Student: Which surface of the target, the S-adenosylmethionine decarboxylase proenzyme from an unclassified Aureimonas, does this nanobody cover?

Target: MPGRDAAAIGSGFKRLTKPGQPVGRDVGRRCQRPRAALSSGIDTMKIRQVLADMRNCESLIEDETALREAAYAGAAAAGATTIGEHAMRYVPHGITLIIFLAESHIMLTTWPEYRMVLVDILLCNPDMSEDAAVDAVAARLCPNGLVERSYVTRHIEPLPA

Starting binder, numbered sequentially: DVQLVESGGGVVQPGGSLRLSCVASGYTSSIFLMGWYRQAPGKEREKVAHILSTGKTYYADSAKGRFTISRDESKNTVYLQMNSLRPEDTAAYYCRAYVLREYEVYWGQGTLVTVSS

Co-folded model of the target and the binder:
Amino acid sequence: MPGRDAAAIGSGFKRLTKPGQPVGRDVGRRCQRPRAALSSGIDTMKIRQVLADMRNCESLIEDETALREAAYAGAAAAGATTIGEHAMRYVPHGITLIIFLAESHIMLTTWPEYRMVLVDILLCNPDMSEDAAVDAVAARLCPNGLVERSYVTRHIEPLPA
Amino acid sequence: DVQLVESGGGVVQPGGSLRLSCVASGYTSSIFLMGWYRQAPGKEREKVAHILSTGKTYYADSAKGRFTISRDESKNTVYLQMNSLRPEDTAAYYCRAYVLREYEVYWGQGTLVTVSS
Repeated sequence: MPGRDAAAIGSGFKRLTKPGQPVGRDVGRRCQRPRAALSSGIDTMKIRQVLADMRNCESLIEDETALREAAYAGAAAAGATTIGEHAMRYVPHGITLIIFLAESHIMLTTWPEYRMVLVDILLCNPDMSEDAAVDAVAARLCPNGLVERSYVTRHIEPLPA
Repeated sequence: DVQLVESGGGVVQPGGSLRLSCVASGYTSSIFLMGWYRQAPGKEREKVAHILSTGKTYYADSAKGRFTISRDESKNTVYLQMNSLRPEDTAAYYCRAYVLREYEVYWGQGTLVTVSS
């Protein structure tokens, strides 16, 4: 049977499951912490980040509901579990939307007057796919546009024993 | 409620093949992705493969070259063709799906694959 990942929930946020959900509640798998410096071999938590510039997007990027749908589709495609969200709408244009994942995120920042969406995806679990997430967002918001991707890998090192 | 029903698991010898199926029902919007995860006893669940509604496929390194994910034309059924099976592929295999506008993923109950002589 699938195991349950423990997740830290600040300020009491908790996602309620619907009846019939398999294996009970799942608030997302946290990043696996690196072991102390005396572990066998070097152990770091690898953080993979993709920054995607989506250009020549159409008017759908002005629709907050469409952005939310795209971001959640992106999280699903990455293999991540969503645990919360926040959006900020600017006047006269633009929306910033962040989807919280367990110690990770997907963020969309729209520039409709330039027909652009900037996508920031940060993931720490090795079986998750940042490219699948970008593909899913682009398919929803910018299917006829151009997508340029930049990748950053970060490392969290264990403290000395 | 969205339901995913897996089938096709069983016992097979090393080097053998199996084809898993997963049928989705009960959805009210379109299925955006379907895929397979697996969990061996005492281990964490891990991705095997998934396919988007666009047809694009994604594979874990452990599956690439041996497993093929595909779906039927109705887009409510996904398959996992598993070739050149090894004892380390022994696991419960779970179907996973995301349905647009539902804002959550759904899981099947699993089908057991055992690779042993």

Tutor: Mainly two alanine-rich helical stretches bordered by charged side chains. All structures here are modelled, so every binding effect is a prediction. Each step changes the binder and is compared with the reference, the best design so far.

Student: Binder Phe32 in CDR1 packs on target Ala73, Ala136 and Arg140, while Tyr106 in CDR3 grazes target Lys18. What is the expected effect of Phe32Lys/Tyr106Asp?

Tutor: Much weaker predicted binding, with no reliable pose. Lysine may suit those alanines and arginine poorly, but either change could be responsible.

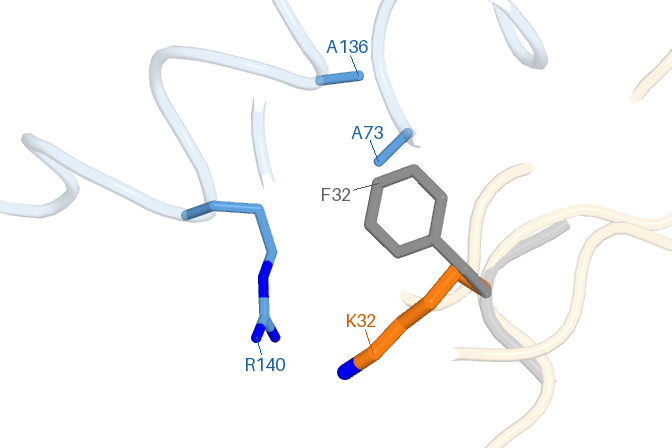
Phe32Lys overlaid on the reference pose near Ala73, Ala136 and Arg140, with the old side chain gray, the new orange and target residues blue. These views use one predicted model apiece and draw its polar contacts as dashes; the discussion ignores those that don't recur across predictions.

Student: Thr57 in CDR2 makes no lasting target contact. Might Thr57Ala bind more poorly?

Tutor: Yes, poorer binding is expected. Alanine makes none either, but the binder shifts and Val105 leaves target Ala76, suggesting an indirect effect.

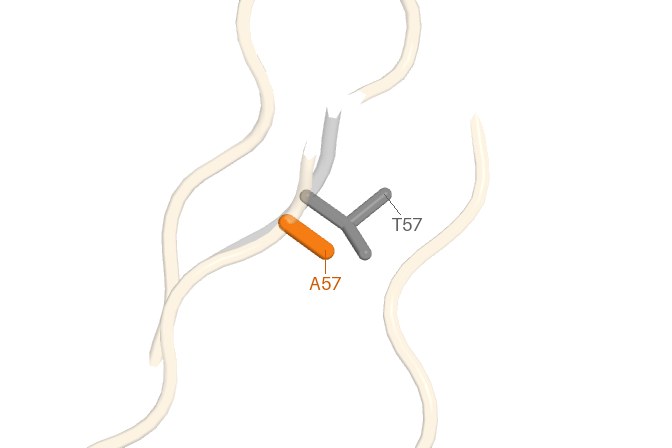
Thr57Ala, with no target residue close enough to draw.

Student: Arg101 in CDR3 packs and forms a salt bridge with target Glu69. Does Arg101Lys damage the interface?

Tutor: No, predicted binding holds. Despite a shifted pose, lysine keeps the salt bridge, so positive charge may suffice. Arginine stays.

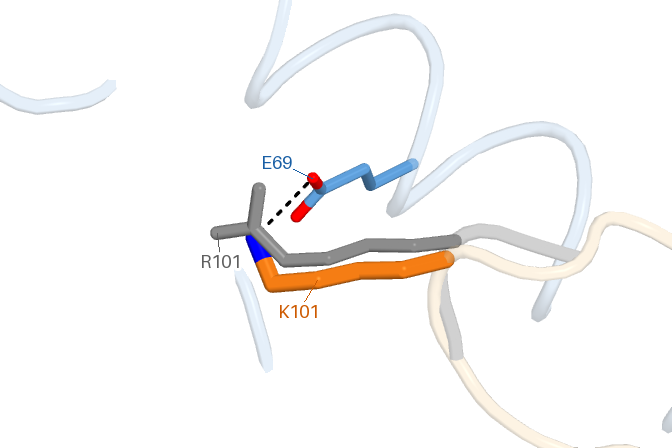
Arg101Lys beside target Glu69.

Student: Tyr58 in CDR2 packs on target Ala132 and hydrogen-bonds to Asp135; Tyr106 brushes Lys18. What should Tyr58Leu/Tyr106Gln do?

Tutor: It is expected to diminish binding sharply, leaving placement uncertain. Leucine cannot make that hydrogen bond, though the effects are inseparable.

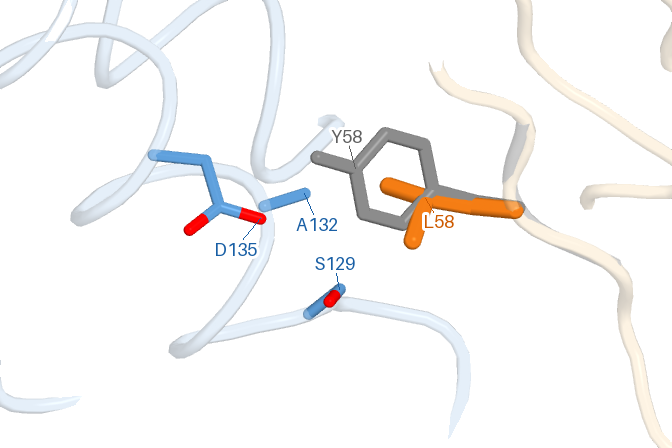
Tyr58Leu overlaid near target Ala132 and Asp135.

Student: In CDR3, Tyr98 lies against target Tyr72, Ala73 and Ala76, and Val105 against Ala76. Might Tyr98Lys/Val105Ile bind worse?

Tutor: Yes, far worse in the prediction, with no dependable pose. Replacing a ring with a charge on this nonpolar patch is one possible cause.

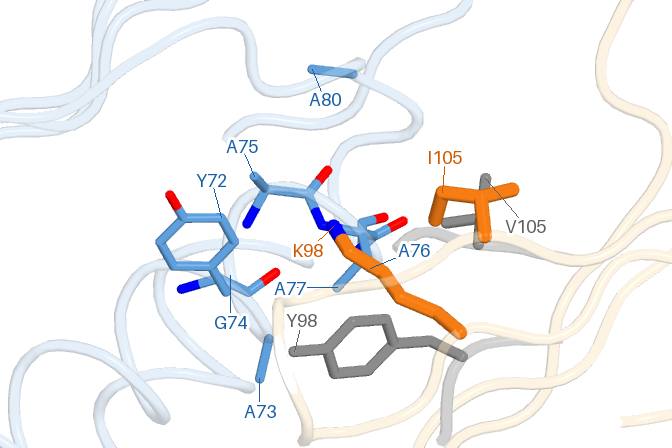
Tyr98Lys/Val105Ile overlaid near target Tyr72, Ala73 and Ala76.

Student: Leu52 in CDR2 just reaches target Ala77 and Asp135. Does Leu52Phe harm the interface?

Tutor: Yes, binding likely suffers. The ring packs on both and on Ala136, but its bulk seems to displace the binder. His50 loses its hydrogen bond to Ala77's backbone, although Lys47 gains one. Leu33 leaves target Ala76, Tyr98 leaves Tyr72, and Lys56 nears the like-charged target Arg149.

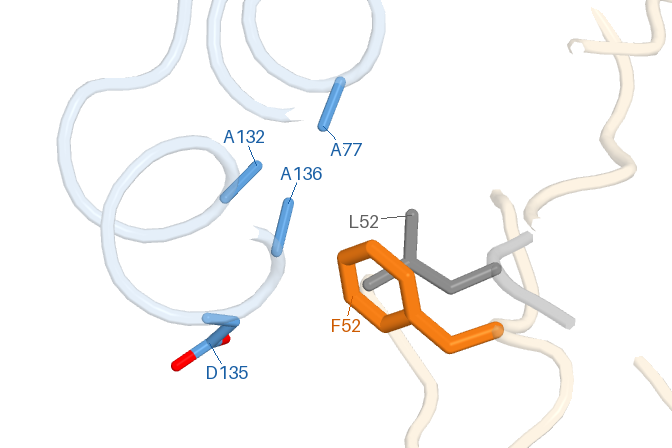
Leu52Phe among target Ala77, Asp135 and Ala136.

Student: Phe32 meets target Ala73, Ala136 and Arg140, and Leu100 in CDR3 also meets Arg140. What is expected of Phe32Trp/Leu100Phe?

Tutor: A large predicted loss, without a convincing pose. Two larger side chains may crowd the same region.

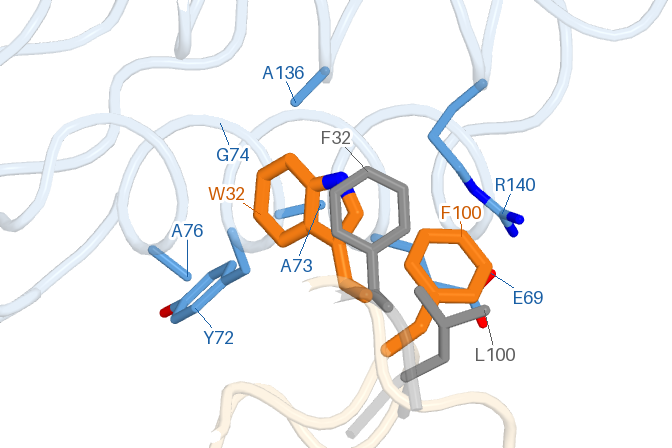
Phe32Trp/Leu100Phe overlaid near target Ala73, Ala136 and Arg140.

Student: Ser53 in CDR2 has no stable contact, and Val105 rests on target Ala76. Might Ser53Phe/Val105Asp bind more poorly?

Tutor: No, it should bind better, and it becomes the reference. Phe53 packs on target Ala139, Leu52 settles against Asp135, and Asp105 has no steady partner. The binder shifts, with Lys47, His50, Leu33, Tyr98 and Lys56 trading contacts as with Leu52Phe. Covering Ala139 plausibly helps, but neither change is tested alone.

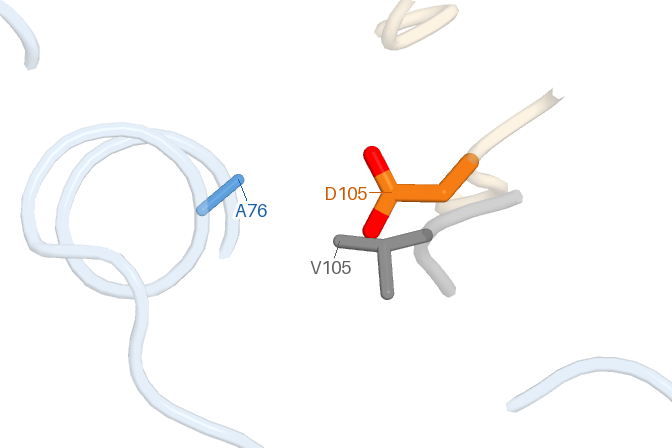
Val105Asp beside target Ala76.

Student: Now Tyr58 packs on target Ala132, and Tyr98 on Ala73 and Ala76. Does Tyr58Arg/Tyr98Phe damage the interface?

Tutor: Yes, predicted binding suffers badly, and no clear pose emerges. Losing either the ring at 58 or the hydroxyl at 98 could matter.

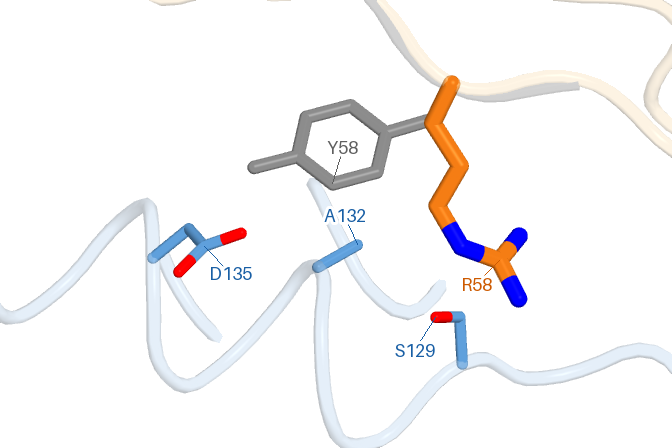
Tyr58Arg overlaid near target Ala132 and Asp135.

Student: Tyr98 covers those alanines, while Tyr103 in CDR3 lies on target Arg68, Glu69 and Tyr72. What should Tyr98Gly/Tyr103Asn do?

Tutor: It is expected to weaken binding greatly, with placement unresolved. Removing both rings probably strips away much of the packing on this helix.

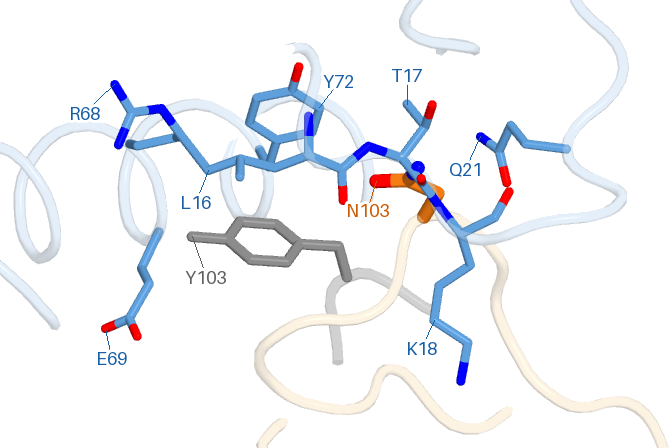
Tyr103Asn overlaid near target Arg68, Glu69 and Tyr72.

Student: Back to Tyr58 on target Ala132 and Tyr98 on Ala73 and Ala76: might Tyr58Thr/Tyr98Phe bind worse?

Tutor: Yes, much poorer binding is expected, again without a reliable pose. Both pairs containing Tyr98Phe also remove Tyr58, so I cannot separate their effects.

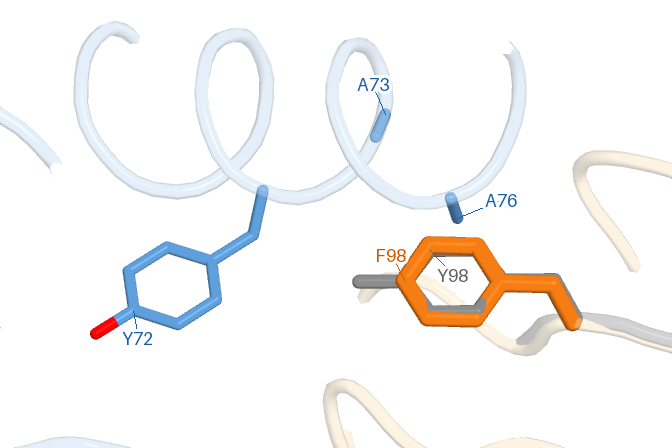
Tyr98Phe overlaid near target Tyr72, Ala73 and Ala76.

Student: Lys56 in CDR2 forms a salt bridge with target Asp135 near Arg149; Tyr103 covers Arg68, Glu69 and Tyr72. Does Lys56Arg/Tyr103Gly hurt?

Tutor: Yes, binding likely suffers severely, and the pose is uncertain. Arginine preserves the charge, making the missing ring the likelier, though unproven, cause.

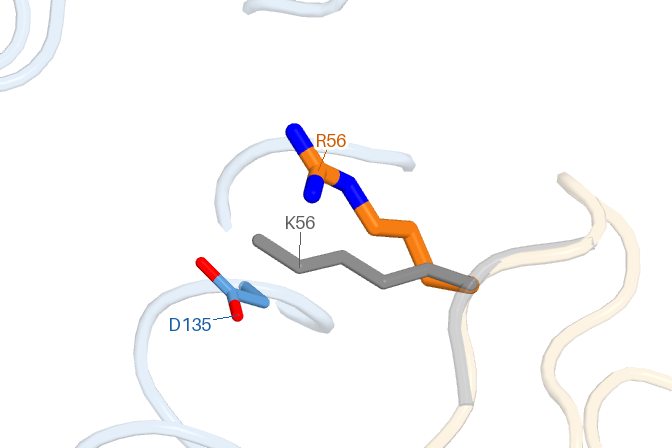
Lys56Arg overlaid beside target Asp135.

Student: Leu52 now packs on target Asp135 and Ala136. What is expected of Leu52Phe in this reference?

Tutor: A steep predicted drop, with no settled pose. Both attempts suggest too little room for a ring.

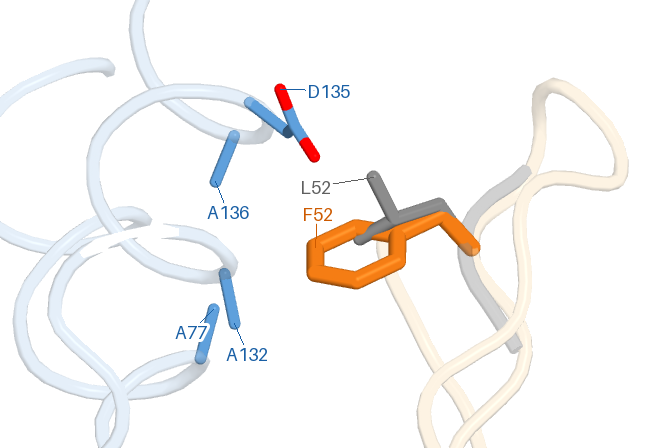
Leu52Phe overlaid near target Asp135 and Ala136.

Student: Glu104 in CDR3 packs against target Lys18. Might Glu104Lys bind more poorly?

Tutor: No, it should bind better, and it is carried forward. Lys104 has no lasting contact, and Lys47 loses its hydrogen bond to target Ala77. Lys56 is no longer near target Arg149, perhaps easing repulsion, but the contacts offer no clear explanation.

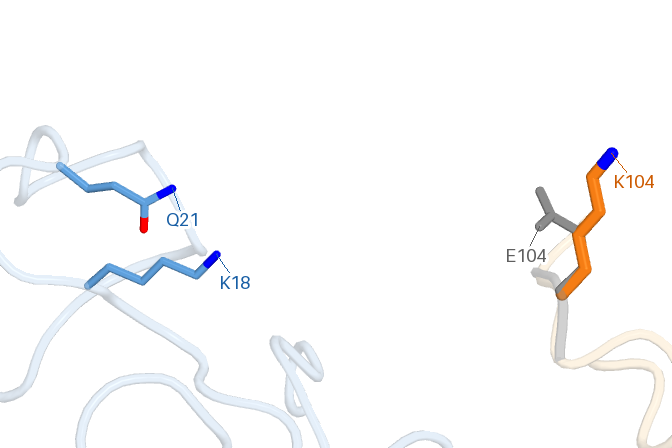
Glu104Lys near target Lys18 and Gln21.

Student: Leu33 in CDR1 rests on target Ala77. Does Leu33Tyr damage the interface?

Tutor: Yes, predicted binding falls steeply, with no dependable pose. Tyrosine is probably too large so close to the helix.

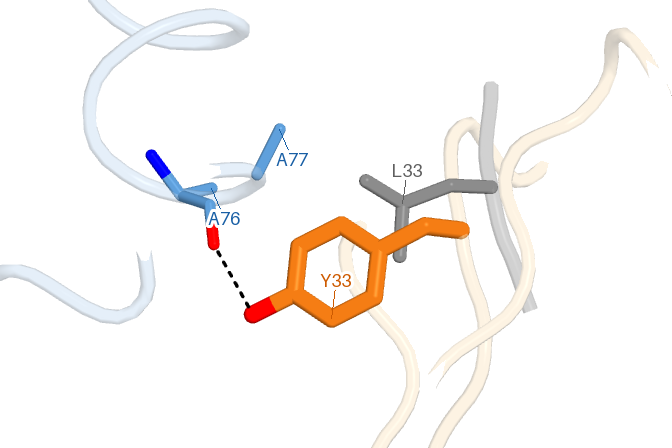
Leu33Tyr overlaid near target Ala76 and Ala77.

Student: Phe32 now sits on target Ala73 and Ala136. What should Phe32Trp do alone?

Tutor: It is expected to diminish binding. Tryptophan keeps Ala73 and reaches Ala139 and Arg140 but loses Ala136, suggesting a poorer fit between the helices.

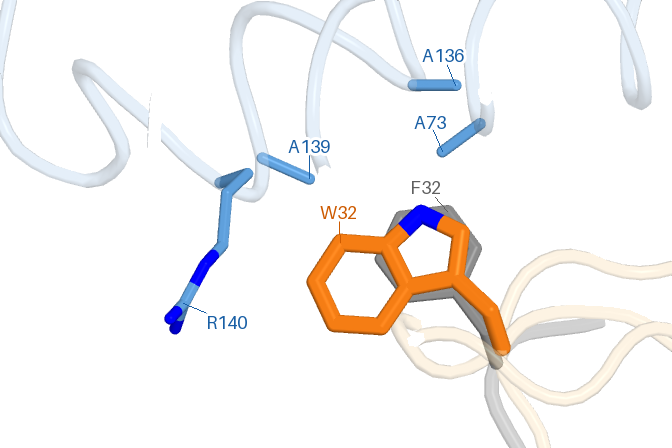
Phe32Trp among target Ala73, Ala136, Ala139 and Arg140.

Student: Thr57 still has no steady contact. Might Thr57Ala bind worse here?

Tutor: No, predicted binding is similar, and threonine stays. Alanine has no partner either, while Tyr103 gains a hydrogen bond to target Arg68. The earlier penalty apparently depends on context.

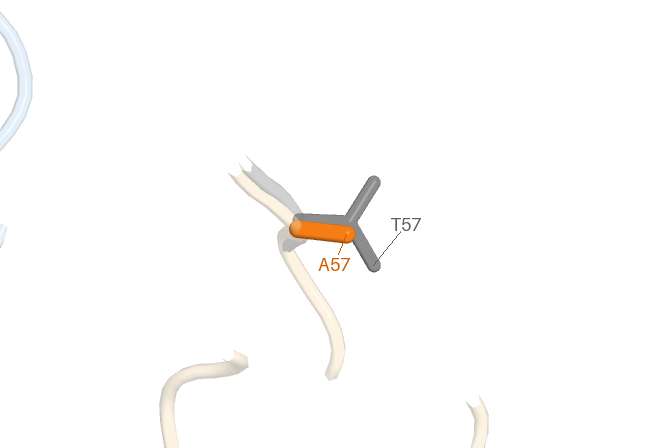
Thr57Ala, with no target residue within drawing range.

Student: Given Phe32's packing on target Ala73 and Ala136, does Phe32His harm the interface?

Tutor: Yes, binding likely suffers greatly, with no convincing pose. A smaller, more polar ring probably covers those methyl groups poorly.

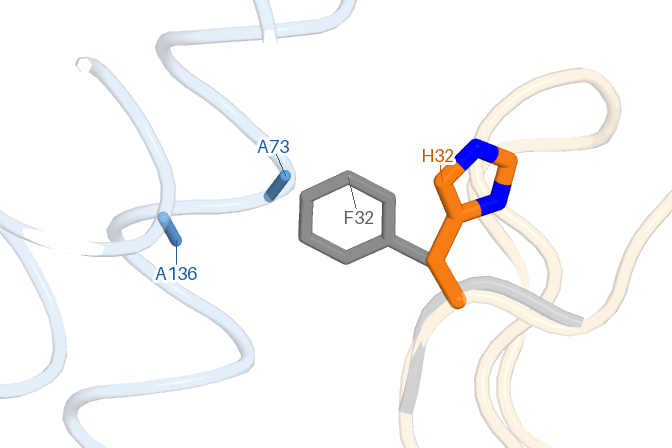
Phe32His overlaid near target Ala73 and Ala136.

Student: Which design is best overall?

Tutor: Ser53Phe/Glu104Lys/Val105Asp, predicted to bind far better than the start, with a confidently modelled interface.

Final binder: DVQLVESGGGVVQPGGSLRLSCVASGYTSSIFLMGWYRQAPGKEREKVAHILFTGKTYYADSAKGRFTISRDESKNTVYLQMNSLRPEDTAAYYCRAYVLREYKDYWGQGTLVTVSS

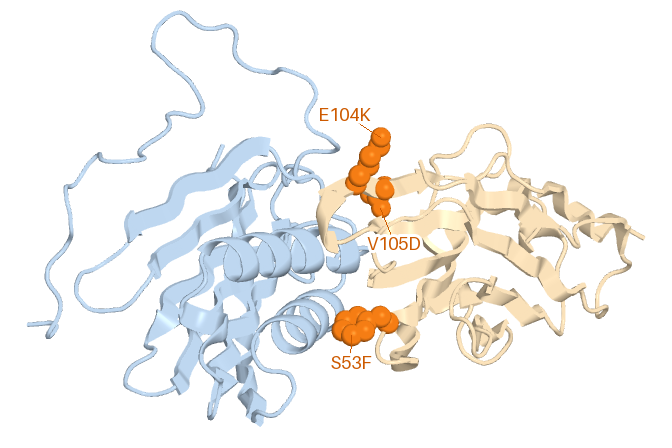
The final complex, with the target pale blue, the binder pale orange and changed side chains as orange spheres.

Student: What does this target want from a binder?

Tutor: The predictions favor well-fitted nonpolar side chains over its alanines: Phe32 on Ala73 and Ala136, Leu33 on Ala77, Leu52 on Ala136 and probably Phe53 on Ala139. They also favor keeping Tyr58 on Ala132 and Asp135, Tyr98 on Ala73 and Ala76, and Tyr103 on Arg68, Glu69 and Tyr72, although those tyrosines are only tested in paired changes.

The modelled polar anchors are binder Lys56 and Tyr58 with target Asp135, and binder Arg96 with Ala76's backbone. Lysine is favored over glutamate at binder position 104, for unclear reasons. The predictions argue against larger rings at 32, 33 and 52, polar side chains at 32, and assuming that extra contacts at one position improve the whole interface.